The target is a SagB-type dehydrogenase domain-containing protein from Acetobacteraceae.

Target sequence: MADLSTDSLGRLLGALASRPGVLPKYRYASAGTLYPVQAYLSLPAPGVPGLPPGCHYHDPEAHALAPVSDHPAGDVPLLLLIAQMAAIEPVYGALSEDFCMLEAGYMTAALEDAAAEAGLALEDAGDPAGWDRPGLTTALALDATHAPLLALRISAR

Starting minibinder sequence: DIFSRFKSSPAMRKLYRIVKEAARQFRREGGDFDDDDDEEVEMFLMNAVFFLGSSKKKKGGDDDSVSVALVALLMFFLFFRRRR

Computed backbone of the complex, before any changes:
């Protein structure tokens, strides 16, 4: 239904990718330079050309999608922001969850700009922590160190 | 239950949206929080969490006053950054 493609999704996720070079430089700031918030792409059947249905992890340094499972996290294309709490809790302790949620805010601002440039729209799809927990955990291969923060619906404009 | 432990409060989700909109306005003016701004972001996030705590203390508090204070703080960071 949507005009999603590997190209348009790659341009969207480019907002979160580090710049290539001797030292990777991110296009957004993170407290303590920790970058604990990870992005996962969920595609319902039949996926898009070149990307099968299911869940994919976005590797920001490689700017690549790595398959995580063949189980979509929902029935629409979704971008899920999930904090790896083990990356931030040793430094910020009790502040860590709040920092991740607020960092997701300015990450989403960058994603919305990239979406517009790619011919896509992002819409708040709710709080994934309130979803079917066993299904979400299986789809994204989550463990006790992960905290789901935000789900965004991806559509063509 | 790990998912319930990380469930954000309604107040935190409102603050997330305020931060998102402020970042959008900053980016429209040619600004950006990038890899070099980690200390500014840390200070901003600390103050945002502090303002959220202060807003919760005010009985019958106006969420608009929290929003105004946070936007003013973020605009201060944006103005300070533009001078660099």
């Amino acid at each position: 239904m949507a005009d999603l493609s590997t190209d348009s999704l790659g341009r969207l996720l480019g907002a979160l990718a580090s710049r290539p070079g001797v030292l990777p430089k991110y296009r957004y700031a993170s407290a303590g330079t920790l970058y604990p918030v990870q992005a996962y792409l969920s595609l319902p059947a039949p996926g898009v050309p070149g990307l099968p249905p299911g869940c994919h992890y976005h590797d920001p340094e490689a700017h690549a999608l790595a398959p995580v499972s063949d189980h979509p996290a929902g029935d629409v294309p979704l971008l899920l922001l999930i904090a790896q709490m083990a990356a931030i809790e040793p430094v910020y302790g009790a502040l860590s969850e709040d920092f991740c949620m607020l960092e997701a805010g300015y990450m989403t601002a960058a994603l919305e700009d990239a979406a517009a440039e790619a011919g896509l729209a992002l819409e708040d799809a709710g709080d994934p922590a309130g979803w079917d927990r066993p299904g979400l955990t299986t789809a994204l291969a989550l463990d006790a160190t992960h905290a789901p923060l935000l789900a965004l619906r991806i559509s063509a404009r | 239950d790990i998912f319930s432990r990380f469930k954000s409060s309604p107040a935190m989700r409102k603050l997330y949206r305020i931060v998102k909109e402020a970042a959008r306005q900053f980016r429209r003016e040619g600004g950006d929080f990038d890899d070099d701004d980690d200390e500014e972001v840390e200070m901003f996030l600390m103050n945002a969490v502090f303002f959220l705590g202060s807003s919760k203390k005010k009985k019958g508090g106006d969420d608009d006053s929290v929003s105004v204070a946070l936007v003013a703080l973020l605009m201060f960071f944006l103005f300070f950054r533009r001078r660099r």

All structures and effects on binding described here were predicted by computer, and none was measured in a laboratory.

The first step combined V19F and D35L and scored far below the starting design. Binder Val19, in the first helix, had rested on target Tyr106, while Asp35, in the following loop, lay against target Lys25 and Tyr26 and formed a backbone hydrogen bond with the latter. The variant could not be placed reliably, leaving either substitution a possible cause.

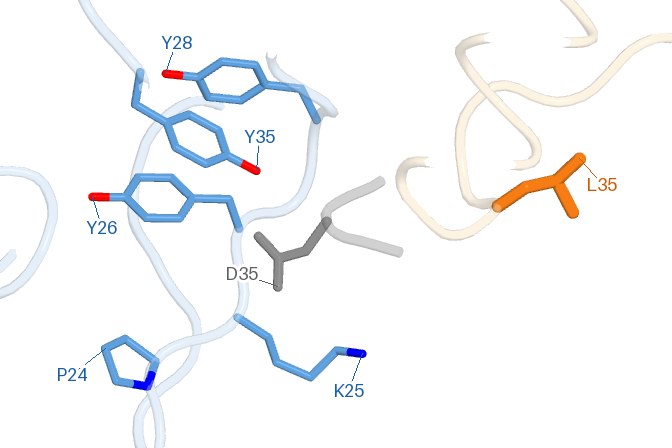
D35L, laid onto the earlier pose near target Lys25, Tyr26 and Tyr35, with the old side chain gray, the new one orange and target residues blue. The close-ups each come from a single predicted structure, whose polar contacts are dashed; the discussion ignores those that don't recur across predictions.

R24I with D37N gave a poorer predicted binder. Binder Arg24 had reached from the first helix across target Ala109 to form a salt bridge with Glu112, whereas loop residue Asp37 only grazed target Ala29. Isoleucine cannot pair with a carboxylate, a plausible cost, but the new pose was uncertain and neither substitution was isolated.

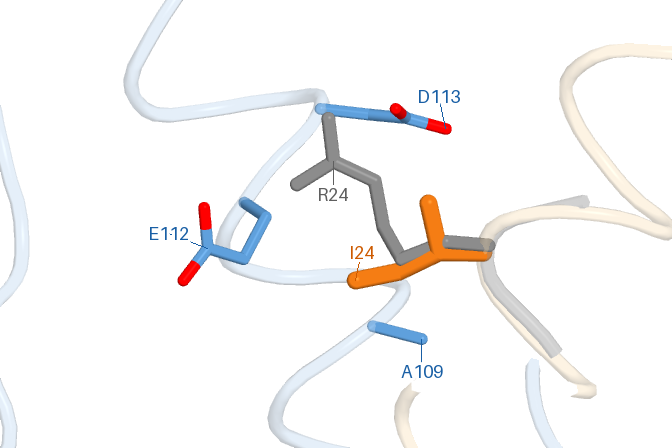
R24I beside target Ala109, Glu112 and Asp113.

V41S was predicted to be very harmful. In the binder's second helix, Val41 had packed against target Ala29 and Tyr106. No dependable pose emerged with serine, but a small hydroxyl side chain probably could not replace the nonpolar surface between those residues.

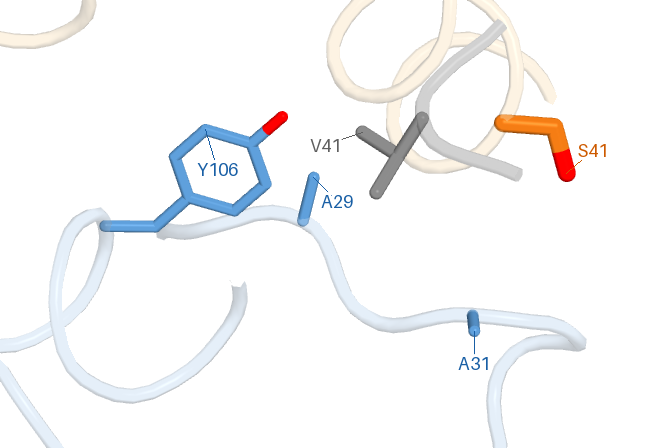
V41S with target Ala29, Ala31 and Tyr106.

M12R was predicted to strengthen binding, and this design became the template. Met12, in the binder's first helix, had touched target Asp98, Met101 and Leu102. Arginine retained Met101, packed on Glu97 and formed salt bridges with both Glu97 and Asp98. Its long stem and charged tip seemed to suit this boundary between nonpolar and acidic surface. Nearby, binder Ser8 gained a hydrogen bond to target Asp127, and binder Arg13 a salt bridge with target Asp124.

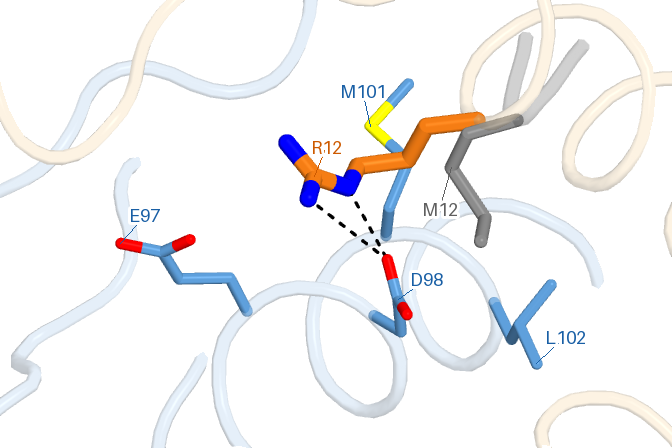
M12R among target Glu97, Asp98, Met101 and Leu102.

Together, V19A and M75L were predicted to be harmless, scoring about level with the template, which was retained. Binder Val19 now lay against target Leu102, Gly105 and Tyr106, and alanine gave up only Gly105 among these. Met75, in the binder's third helix, had no consistent target partner, and leucine merely brushed target Tyr106.

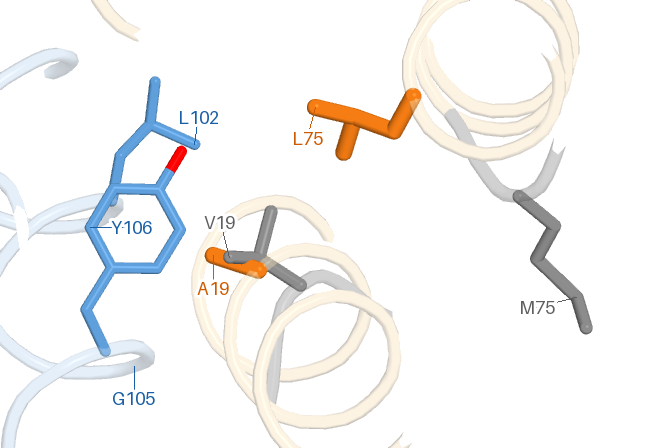
V19A and M75L, with target Leu102, Gly105 and Tyr106.

The step pairing A23Q and D35N was expected to reduce affinity sharply. In the binder's first helix, glutamine kept Ala23's contact with target Tyr106 and added Ala109. In the loop, Asn35 still touched target Lys25 and formed a hydrogen bond to target Tyr35, but lost the packing and backbone hydrogen bonds that aspartate had made with target Tyr26. Binder Asp34 and Asp38 also lost contacts. A loosened loop was a reasonable explanation, although glutamine may have contributed.

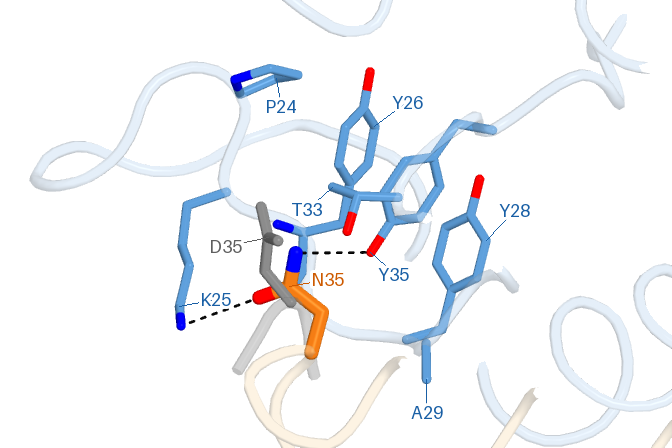
D35N near target Lys25, Tyr26 and Tyr35.

V19A alone left predicted binding essentially unchanged and was not carried forward. The binder's alanine again held target Leu102 and Tyr106 without reaching Gly105. Valine's two extra carbons therefore appeared dispensable against this stretch of target helix.

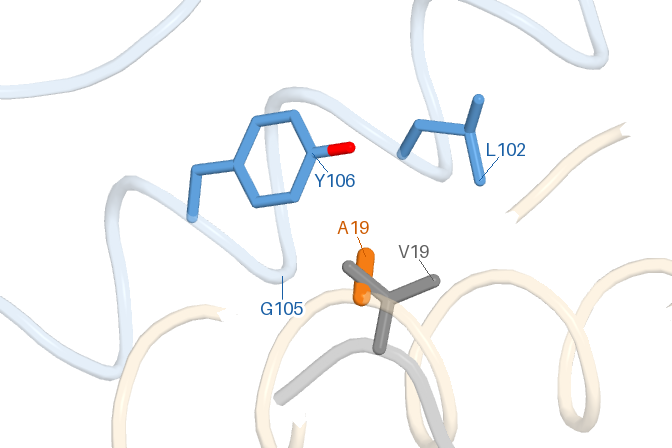
V19A against target Leu102, Gly105 and Tyr106.

V19I with V49W scored far below the template. Binder Ile19 kept target Leu102 and Tyr106 but lost Gly105. In the binder's second helix, Val49 had nestled against target Leu95, Asp98 and Phe99, whereas tryptophan reached only Leu95. The indole ring may have been too bulky for that site, though it was never tested separately.

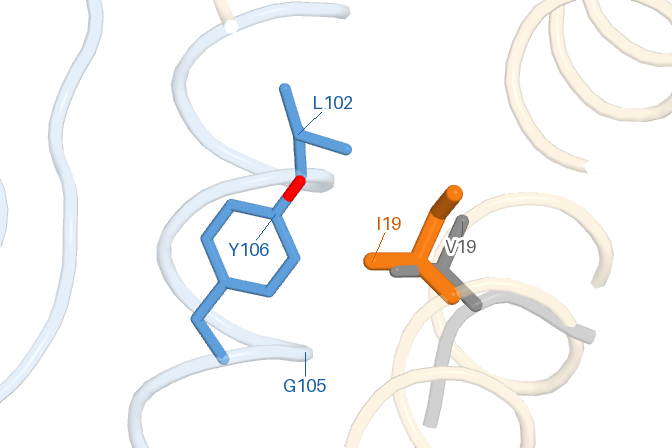
V19I with target Leu102, Gly105 and Tyr106.

R12F was predicted to weaken binding greatly. It removed the binder arginine that paired with target Glu97 and Asp98, and the model no longer settled on a trustworthy pose. Arginine had now outperformed both methionine and phenylalanine, suggesting that positive charge served this acidic patch better than nonpolar bulk.

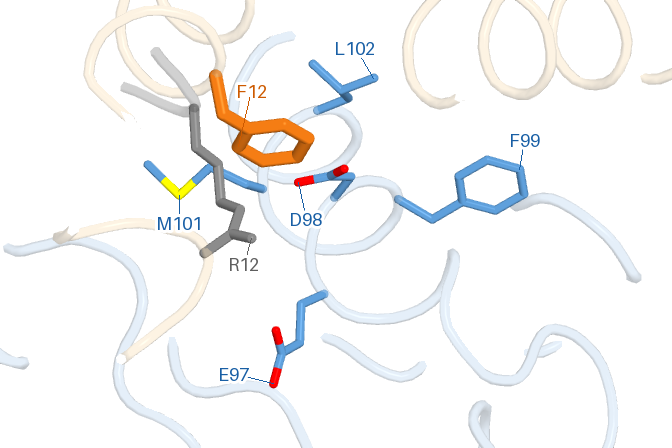
R12F, laid onto the earlier pose beside target Glu97, Asp98 and Met101.

Combining Y16F and D35V produced a much poorer predicted binder. Tyr16, in the binder's first helix, had covered target Met101, Ala104, Gly105 and Leu150, and phenylalanine removed only its hydroxyl. Valine replaced the binder's loop aspartate beside target Lys25, Tyr26 and Tyr35. With no reliable pose, this step could not apportion the loss.

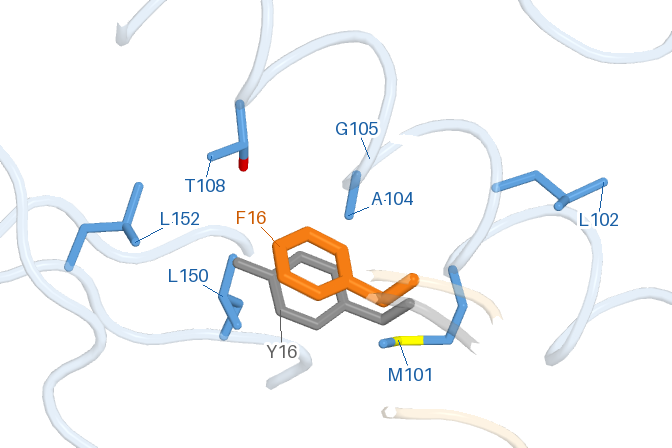
Y16F among target Met101, Ala104, Gly105, Thr108 and Leu150.

V19I together with R24G was predicted to be harmful. This time binder Ile19 preserved all of valine's contacts, with target Leu102, Gly105 and Tyr106. Binder Gly24 scarcely reached target Ala109 and lost the salt bridge to Glu112. That loss, along with glycine's tendency to destabilize helices, made R24G the likelier cause and echoed the step containing R24I, although neither was tested alone.

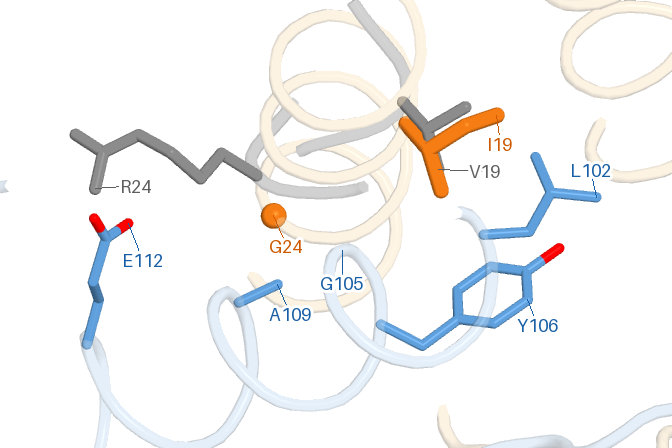
V19I and R24G, with target Leu102, Tyr106, Ala109 and Glu112.

D35E scored below the template despite preserving the negative charge. The binder's glutamate touched only target Lys25, giving up Tyr35 and the packing and backbone hydrogen bonds at Tyr26. As with asparagine, binder Asp34 lost target Arg27 and binder Asp38 lost target Ser30. Charge alone was apparently insufficient, and the extra methylene probably disturbed the fit between the two loops.

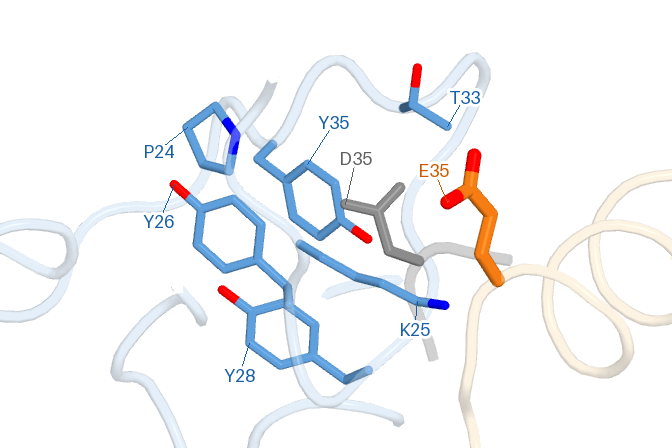
D35E beside target Lys25, Tyr26 and Tyr35.

R5M with R27H was expected to reduce affinity. Arg5, in the binder's N-terminal loop, had formed a salt bridge with target Glu89, while methionine only skimmed target Glu97. Binder Arg27, in the first helix, had crossed target Ala109 and Ala110 to pair with Asp113, whereas the shorter, largely neutral histidine made just a glancing contact with target Tyr106. Both charge pairs disappeared, and either could have mattered.

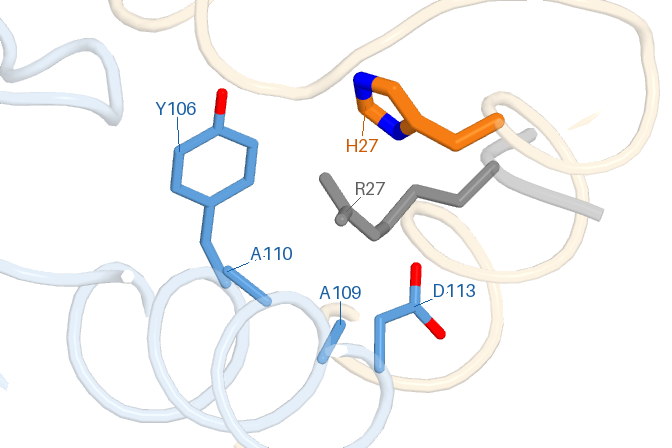
R27H near target Tyr106, Ala109, Ala110 and Asp113.

On its own, D35V was predicted to be very harmful, and its pose was unresolved. It was thus sufficient to account for the earlier loss alongside Y16F, leaving the value of binder Tyr16's hydroxyl unknown. Every design with leucine, asparagine, glutamate or valine at binder position 35 had scored lower, suggesting that the target loop around Lys25 and Tyr26 favored aspartate's combination of short reach and negative charge.

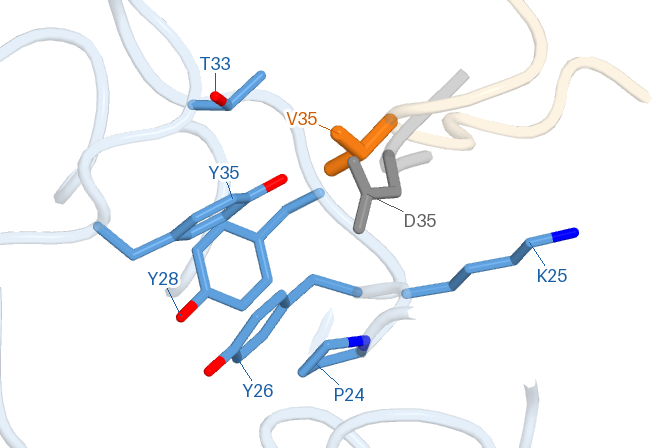
D35V with target Lys25, Tyr26 and Tyr35.

F76H with R83H scored far above the template and replaced it. Neither binder position, 76 in the third helix or 83 in the tail, touched the target consistently before or after. Elsewhere, binder Leu15 gained target Asp98, binder Val41 gained target Ser30, and binder Glu42 lost target Ala31. These small shifts did not explain the result. An effect on the binder's own fold was possible, and neither histidine could be credited individually.

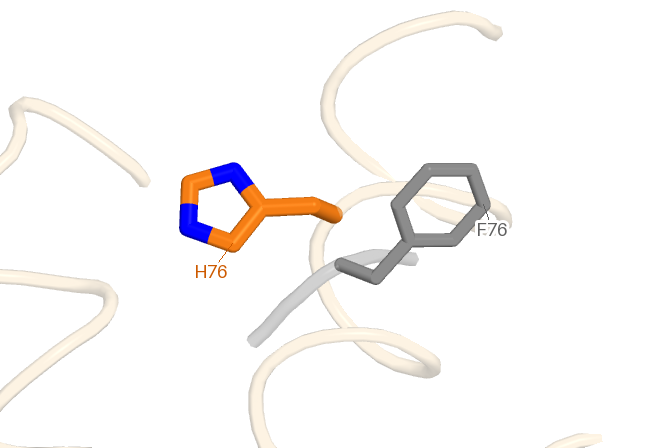
F76H, with the two binders superimposed and no target residue near enough to be drawn.

F44L with A72V was predicted to weaken binding greatly. Phe44, in the binder's second helix, had packed on target Tyr106, which leucine hardly reached. Binder position 72, in the third helix, made no lasting target contact as either alanine or valine. Lost aromatic packing was a plausible cause, but valine might also have strained the binder's fold.

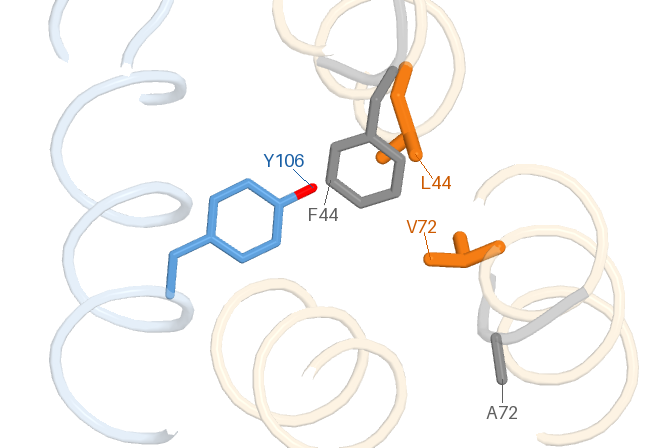
F44L and A72V, with target Tyr106.

The best design carried M12R, F76H and R83H. It scored far above the starting design, and its interface was predicted with confidence.

Final sequence: DIFSRFKSSPARRKLYRIVKEAARQFRREGGDFDDDDDEEVEMFLMNAVFFLGSSKKKKGGDDDSVSVALVALLMHFLFFRRHR

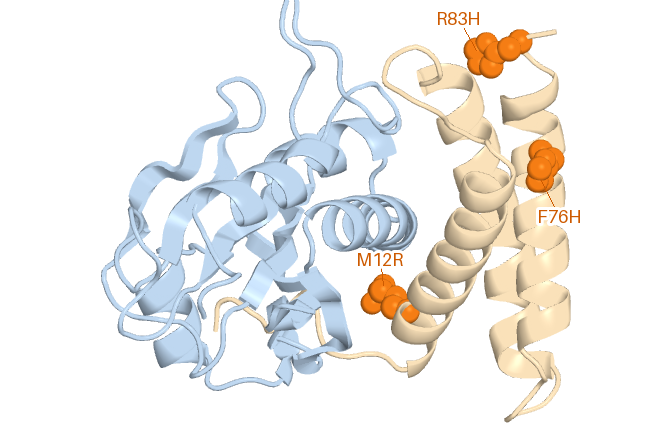
The whole final complex, with the target pale blue, the binder pale orange and the side chains of M12R, F76H and R83H as orange spheres.

Overall, the predictions favored a binder that met the target's acidic residues with long, positive side chains. The clearest case was binder Arg12 against target Glu97 and Asp98. Binder Arg5, Arg24 and Arg27, facing target Glu89, Glu112 and Asp113 respectively, also appeared worth keeping, though that evidence came from paired substitutions.

Nonpolar packing along the target helix from Leu95 to Tyr106 formed the middle of the modelled interface. The predictions favored valine over serine at binder position 41 and, less certainly, phenylalanine at 44 and a compact side chain at 49. Binder position 19 accepted valine or alanine, while larger residues appeared only in lower-scoring pairs. Binder Tyr16, Leu45 and Met46 also packed here, but their individual importance was not established.

Against the target loop at Lys25 and Tyr26, the predictions favored aspartate at binder position 35, where even glutamate fell short. Away from the interface, they favored His76 and His83 as a pair, for unexplained reasons. The changes to avoid, on this computed evidence, were removing the arginines that met target acids, trading nonpolar packing for a small polar group, and replacing binder Asp35.